# A nanobody against Streptomyces flavodoxin

The target, flavodoxin from Streptomyces: MTGKTGKVLVTYGTTNGSTAQIAEAIAEVLRKDGLTVEALPARSVTSVSPYDAVVVGGGLYAGRWHKDARRFVRRHHRGLAERPLWLFSSGPLDASAAERDIPPVPGVRKAMTELDANEHVTFGGCLEEVRRDGWPG

The starting nanobody, numbered sequentially along its chain: EVQLVESGGGLVQAGGSLGLSCSASGLTVAFSDNGWYRQAPGKQREFVARIGFLGSKKYADTVKGRFTISRDNAKNTVYLQMNSLKPEDTAVYYCSSRGLRNEDYWGQGTLVTVSS

Structure prediction before any mutation:
């Protein structure tokens, strides 16, 4: 047990809710390990300044991150560049997404480079993929 | 105080296997990017393997297919399984961790010697 607990934002852009379910699963894993975590729709987040670290996710629609995730990154660009950042994508991908590291789509790759994001992971919509140990690389 | 302690090093013959462990205290490995680096005598420290916060894994080309990084969150420990060892794998192996605030920590290292 540490004497300090980090505050993490897990935020997401989604049309149909599957990305939100993945975001909530990530948040639960982090909460079980003692972090204070808010899982919020990206359009509802007004500032990233209260958070020590940020996870941003978006559903993939026609090969692009959901617009709310793209707009969130644009809107909060400076604040995100000042914090540890992780990105994820989700969508109705084939089963191979669960078994290997699928690279980010071009727009997300650009955001990773510009913001110096630590990691990007593509989920195929299976909540077991949020399990940390044994995650396919 | 954050502490990373490597163990499992030793002398092994070429073709053999060895498992390294990195026990962390003051830091939760589940919320960290964790890695292994190595330094052979007279050489610069080089990347070996890394397991990310969300679980993605990356390996140096020289060890890919032979080494496997993993972690056990319940034990707060990161592992490096090394198979098909070669004399050029001889080095001091260092555990590294990067926390949620991008702070970097290093262990003191464990020596692996691979004899031909």
């Amino acid at each position: 047990m540490t004497g300090k607990t980090g505050k993490v934002l897990v935020t997401y852009g989604t049309t149909n809710g599957s990305t939100a379910q993945i975001a909530e699963a990530i948040a639960e894993v982090l909460r079980k390990d003692g972090l204070t975590v808010e899982a919020l729709p990206a359009r509802s987040v007004t500032s990233v300044s209260p958070y020590d670290a940020v996870v941003v996710g978006g559903g993939l629609y026609a090969g692009r991150w959901h617009k709310d995730a793209r707009r969130f990154v644009r809107r909060h660009h400076r604040g995100l560049a000042e914090r540890p950042l992780w990105l994820f994508s989700s969508g109705p991908l084939d089963a191979s997404a669960a078994e290997r590291d699928i690279p980010p789509v071009p727009g997300v790759r650009k955001a990773m480079t510009e913001l110096d994001a630590n990691e990007h992971v593509t989920f195929g919509g299976c909540l077991e993929e949020v399990r940390r140990d044994g995650w396919p690389g | 105080e954050v502490q990373l302690v490597e163990s499992g090093g030793g002398l092994v013959q070429a073709g053999g296997s060895l498992g390294l462990s990195c026990s962390a205290s003051g830091l939760t490995v589940a919320f960290s990017d964790n890695g292994w680096y190595r330094q052979a005598p007279g050489k610069q420290r080089e990347f070996v393997a890394r397991i990310g916060f969300l679980g993605s894994k990356k390996y140096a080309d020289t060890v890919k297919g032979r080494f496997t990084i993993s972690r056990d969150n319940a034990k707060n420990t990161v592992y490096l399984q090394m198979n098909s060892l070669k004399p050029e794998d001889t080095a001091v192996y260092y555990c590294s961790s990067r926390g949620l605030r991008n702070e970097d920590y290093w262990g003191q290292g464990t020596l692996v010697t691979v004899s031909s």

All structures and binding outcomes here are computed predictions, and none comes from an assay.

## The binder's CDR loops and the surface around target W86

Trial 1 makes the CDR2 substitution F53I, and predicted affinity is about the same. F53 lies against target L30 and W86, with a backbone hydrogen bond to target E119. The isoleucine variant cannot be placed with confidence, so the tie says little about whether a smaller aliphatic side chain does the same job. The starting design remains the incumbent.

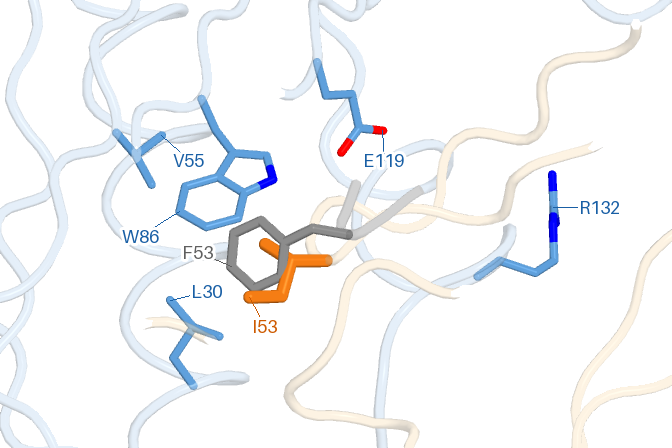
F53I near target L30, W86 and E119, with the old side chain in gray, the new one in orange and target residues in blue. Throughout, dashed lines are the polar contacts of just the one model drawn; a bond that most other predictions lack is treated as absent in the text.

In trial 2, R101F in CDR3 is predicted to boost binding greatly. The arginine only grazes target K4, T5, G6 and P84, whereas the phenylalanine settles against target M1, T5, G6, V8, L35, D52 and A53. A rigid, nonpolar ring probably suits this partly hydrophobic patch better than a flexible, charged chain. The whole pose also shifts, bringing binder F53 onto target W135 and binder N73 onto target G134. This variant becomes the incumbent.

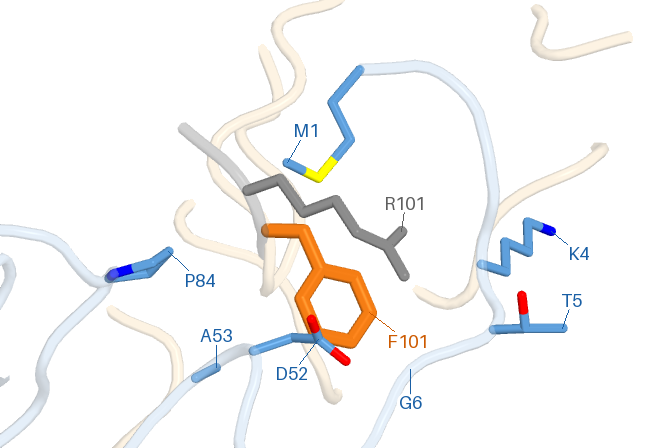
R101F beside target M1, T5, G6, D52 and A53.

Trial 3 combines A30R in CDR1, F53M and G55V in CDR2, and R98L in CDR3, and predicted affinity falls sharply. Binder M53 keeps target W86 and the backbone bond to E119, but loses L30 and W135. Binder R30 now reaches target W135, binder V55 meets target P136 and G137, and binder L98 skims target N118 as the arginine did. Binder N73 leaves target G134. Losing the ring at 53 is a plausible cost, though no substitution is isolated.

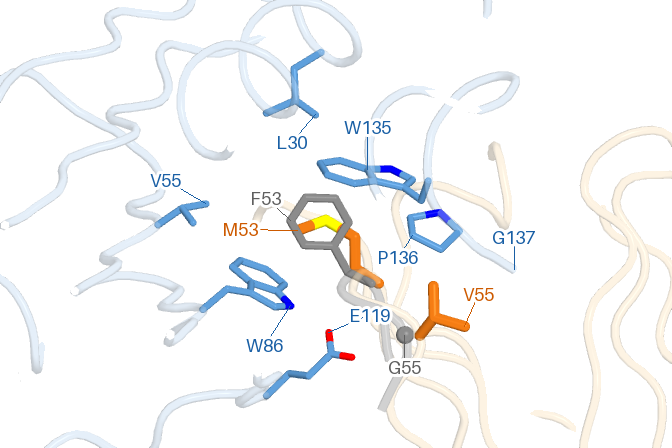
F53M and G55V among target L30, W86, E119 and W135 to G137.

Trial 4 brings A30P and D33P to CDR1, S56P to CDR2 and G99S to CDR3. The variant is far less likely to bind, by the model, and has no reliable placement. In the incumbent, binder D33 hydrogen-bonds to target W86, and binder S56 bonds to target E119 through both backbone and side chain. Proline has no amide hydrogen or hydroxyl and restricts the backbone, so it could disrupt these bonds or the loops themselves. The blame cannot be divided.

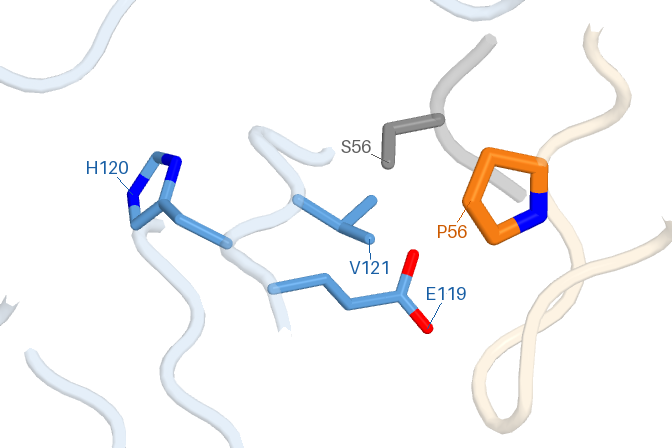
S56P beside target E119, H120 and V121.

## CDR1 and the target helix

With F31T in CDR1, trial 5 is predicted to bind much better. F31 rests against V29, L30 and D33 of a target helix. Threonine gives up V29, keeps the other contacts and adds a hydrogen bond to target D33. Binder T28 also comes against that aspartate, and binder F53 reaches target I26. Threonine seems to suit this mixed surface, offering a methyl to the leucine and a hydroxyl to the carboxylate, and its small size may let neighbouring residues sit closer. The incumbent now carries R101F and F31T.

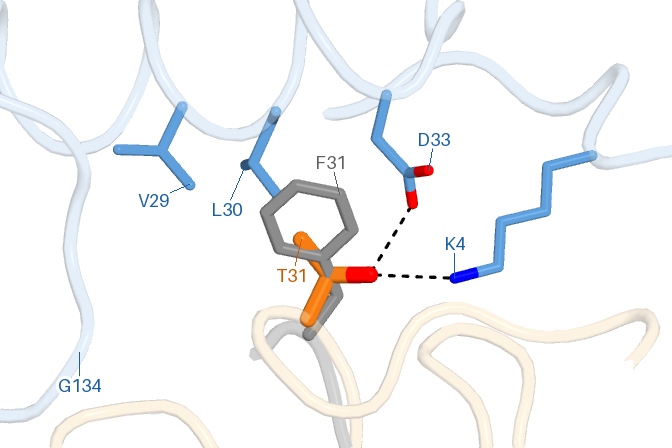
F31T against target V29, L30 and D33.

Trial 6 changes the same position with T31L, which is predicted to weaken binding. Leucine still touches target L30 and D33 but cannot make the hydrogen bond, and binder F53 and L54 both lose target I26. Like phenylalanine, it is larger than threonine and nonpolar, which supports the idea that this site prefers a compact hydrogen-bond donor.

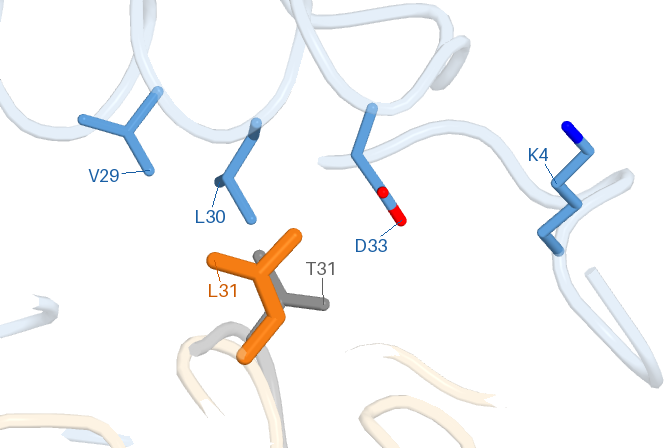
T31L against target V29, L30 and D33.

## The target strands and the loop around W135

Trial 7, D33M in the binder's CDR1, leaves predicted affinity essentially unchanged. The aspartate hydrogen-bonds to target W86 but sits near the like charge of target E119. Methionine removes both interactions and leans on target N118, to which binder R98 now hydrogen-bonds. Meanwhile binder F53 and L54 lose target W135, and L54 also loses W86. The gains and losses appear to cancel, and the incumbent stays.

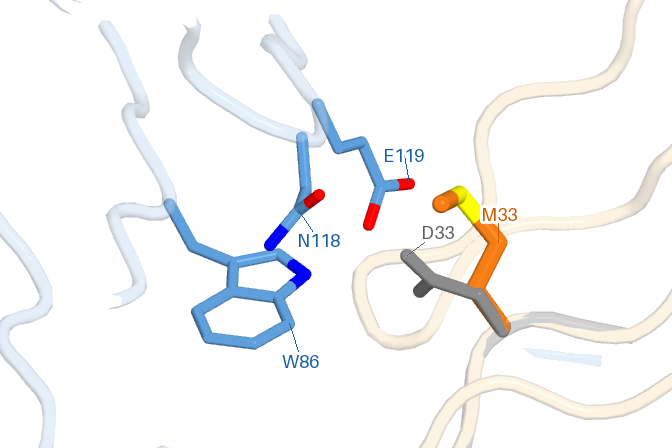
Binder D33M near target W86, N118 and E119.

In trial 8, the CDR2 substitution G55L makes the design less likely to bind, by the model. The backbone bond to target E119 survives and the leucine adds contact with target W135, so the contacts alone do not explain the drop. Glycine can adopt backbone angles that are costly for other residues, and this loop may need that freedom.

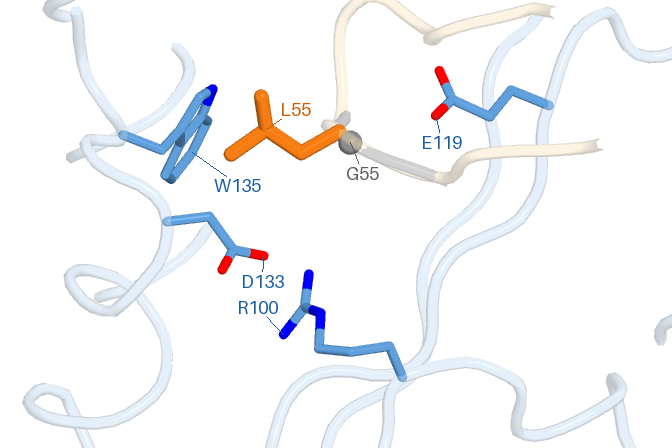
G55L near target E119, D133 and W135.

For R50H in CDR2, trial 9, the design is predicted to bind about as well as before. The arginine only brushes target N118 and E119, and the histidine makes no consistent contact. Although close to a carboxylate, the arginine's charge seems to contribute little. The substitution is not carried forward.

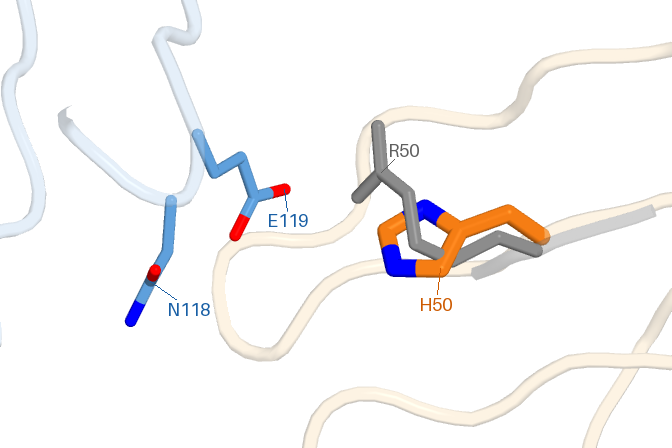
R50H near target N118 and E119.

Trial 10 joins T31S in CDR1 with G52R, L54T and S56N in CDR2. Predicted affinity falls steeply, and the model finds no convincing arrangement for the complex. In the incumbent, binder L54 nestles among target I26, W86, E119, V121 and W135, a largely hydrophobic site that threonine would probably fill poorly. Arginine at 52 adds bulk close to target E119, asparagine replaces the hydroxyl bonded to that glutamate, and serine at 31 drops a methyl beside the helix. Any of these could contribute.

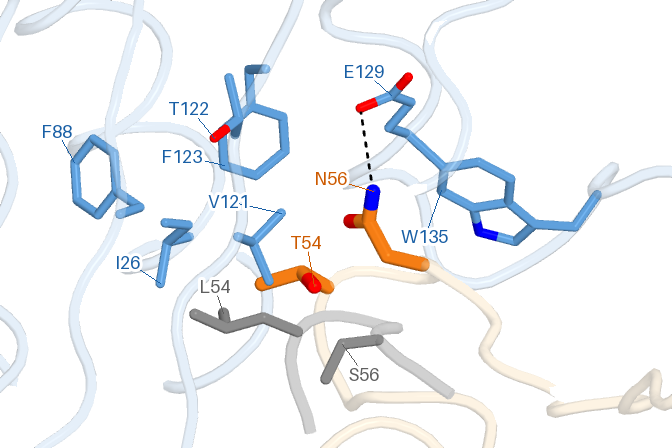
L54T and S56N with target I26, F88, V121, F123 and W135.

Trial 11 spans the CDRs with T28R, L54V, F101A and N102V, and is predicted to bind far worse. Its pose is uncertain, so we can only consider what is removed. Binder T28 hydrogen-bonds to target D33, while binder N102 touches target P84 and hydrogen-bonds to N118. Valine shortens the side chain at 54, and alanine removes the ring at 101. Several anchors change together, and their separate costs are unknown.

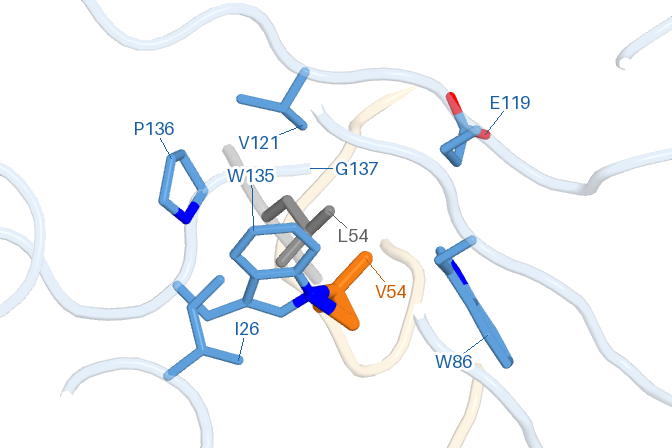
L54V among target I26, W86, E119, V121 and W135.

Trial 12 makes L54Y alone, and it is predicted to diminish binding severely. Tyrosine keeps the backbone bond to target E119 and contact with V121 and W135, but trades I26 and W86 for L87, H120 and F123. Binder F53 loses target I26 as well. The longer, polar-tipped ring apparently cannot sit where leucine does, and its new contacts along the strands do not make up for that.

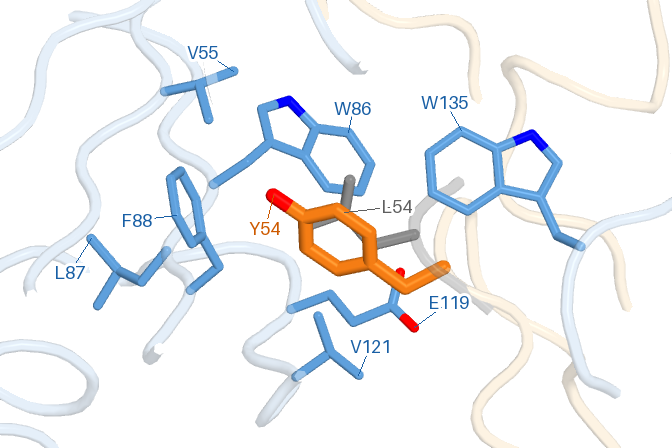
L54Y among target W86, L87, E119, V121 and W135.

F53Y in CDR2, trial 13, is much less likely to bind, by the model. Phenylalanine sits against target I26, L30, W86 and W135, and tyrosine differs only by a hydroxyl at the tip of the ring. That group may be too crowded here or lack a hydrogen-bond partner. This remains an inference, since the variant cannot be confidently positioned.

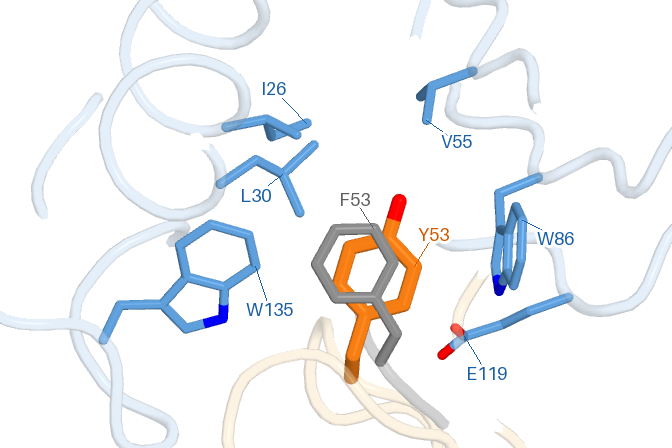
F53Y, laid onto the incumbent's pose, with target I26, L30, W86 and W135.

Next door, trial 14 introduces G52N, and predicted affinity drops a long way. Glycine makes only glancing contact with target E119, whereas asparagine presses against it. Binder F53 then loses its backbone bond to E119 and its contacts with target I26 and W135. A side chain at 52 seems to push the loop out of place, which may also have happened with the arginine in trial 10.

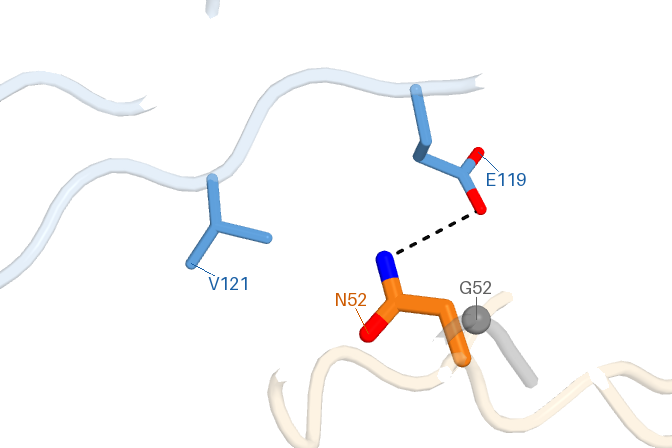
G52N beside target E119 and V121.

Trial 15 puts G55W into CDR2 and is predicted to bind worse. The tryptophan lies against target W135 and G137, and the backbone bond to target E119 holds. As with leucine, added contact brings no predicted benefit. That again suggests a preference for glycine's flexibility or small size, and it is compatible with the valine in trial 3.

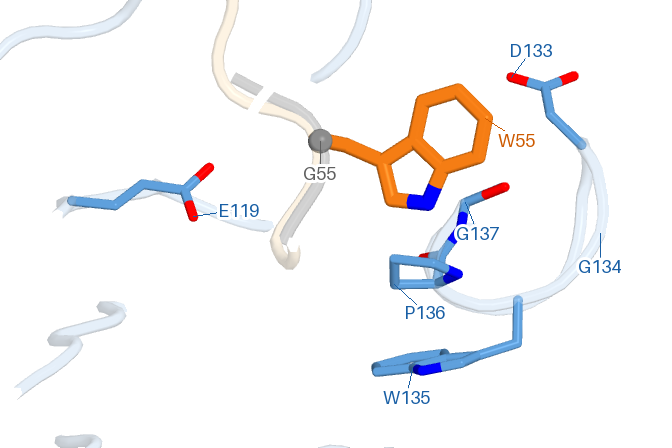
G55W near target E119 and the loop from D133 to G137.

## The CDRs across the whole site

Trial 16 pairs L54I and S56P in CDR2 with F101L and N102D in CDR3, a set predicted to weaken binding greatly. No dependable pose emerges. Isoleucine moves the branch point of the side chain at 54, and proline removes the hydrogen-bond donors facing target E119. Leucine at 101 lacks the flat ring, while aspartate puts a charge in place of the amide bonded to target N118. Even the conservative-looking substitutions may matter, but they cannot be judged separately.

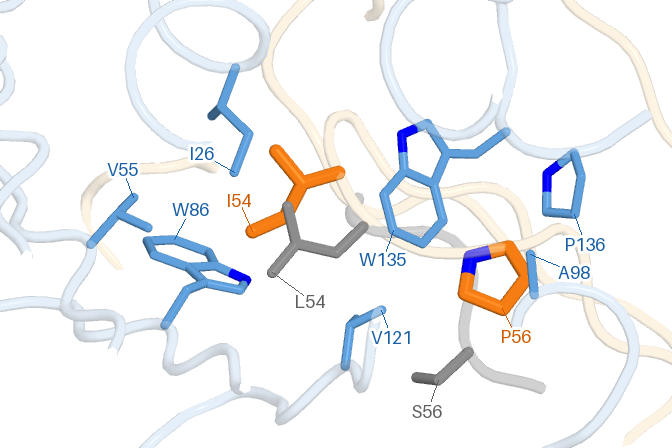
L54I and S56P with target I26, W86, V121 and W135.

Trial 17 makes T28S and D33E in CDR1, K57I in CDR2 and L100I in CDR3, and predicted affinity rises. Binder S28 keeps the hydrogen bond to target D33, with less packing. Binder E33 loses the bond to target W86 but is no longer close to the charge of E119, and only skims N118. Binder I100 adds target L30 to its contact with W86, while position 57 has no lasting contact before or after.

Elsewhere, binder G26 forms a backbone-to-backbone hydrogen bond with target G3, binder T31 reaches target V29, and binder F101 regains target T5. Closer packing and less repulsion could both help, but no single substitution can take the credit. All are carried forward.

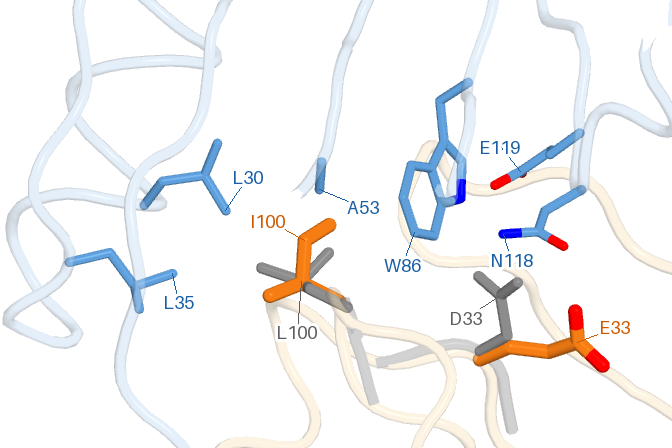
Binder L100I and D33E near target L30, W86, N118 and E119.

## The complete interface

The trial 17 design is the best overall, carrying T28S, F31T, D33E, K57I, L100I and R101F. It is predicted to bind far better than the start, and its interface is modelled with confidence.

Its sequence: EVQLVESGGGLVQAGGSLGLSCSASGLSVATSENGWYRQAPGKQREFVARIGFLGSIKYADTVKGRFTISRDNAKNTVYLQMNSLKPEDTAVYYCSSRGIFNEDYWGQGTLVTVSS

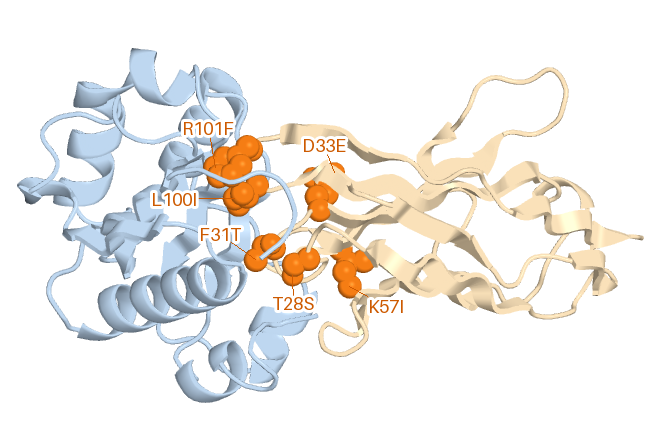
The whole final complex, with the target in pale blue, the binder in pale orange and the side chains that differ from the start as orange spheres.

The predictions favor nonpolar side chains of the appropriate shape on the target's hydrophobic surfaces. Binder F53 and L54 cover target I26, L30, W86, V121 and W135 between them, with binder I100 joining at L30 and W86. In CDR3, a phenylalanine at 101 is strongly favored over arginine against the target's N-terminal stretch, V8, L35, D52 and A53.

Around these anchors, the models favor precisely placed hydrogen bonds. Target D33 takes small hydroxyl-bearing residues at binder positions 28 and 31, with threonine the best tried at 31. Target E119 holds the binder backbone from 53 to 56 and the side chain of S56, and target N118 pairs with binder N102. Binder positions 33 and 50 look more tolerant.

The predictions argue against tyrosine at 53 or 54, large nonpolar residues at 31, and replacing the glycines at 52 and 55. Loop prolines and shorter side chains at 54 or 101 are also suspect, though they appear only in combinations. On this target, an extra contact is a poor bargain in the models when it displaces F53 and L54 or crowds the loop that carries them.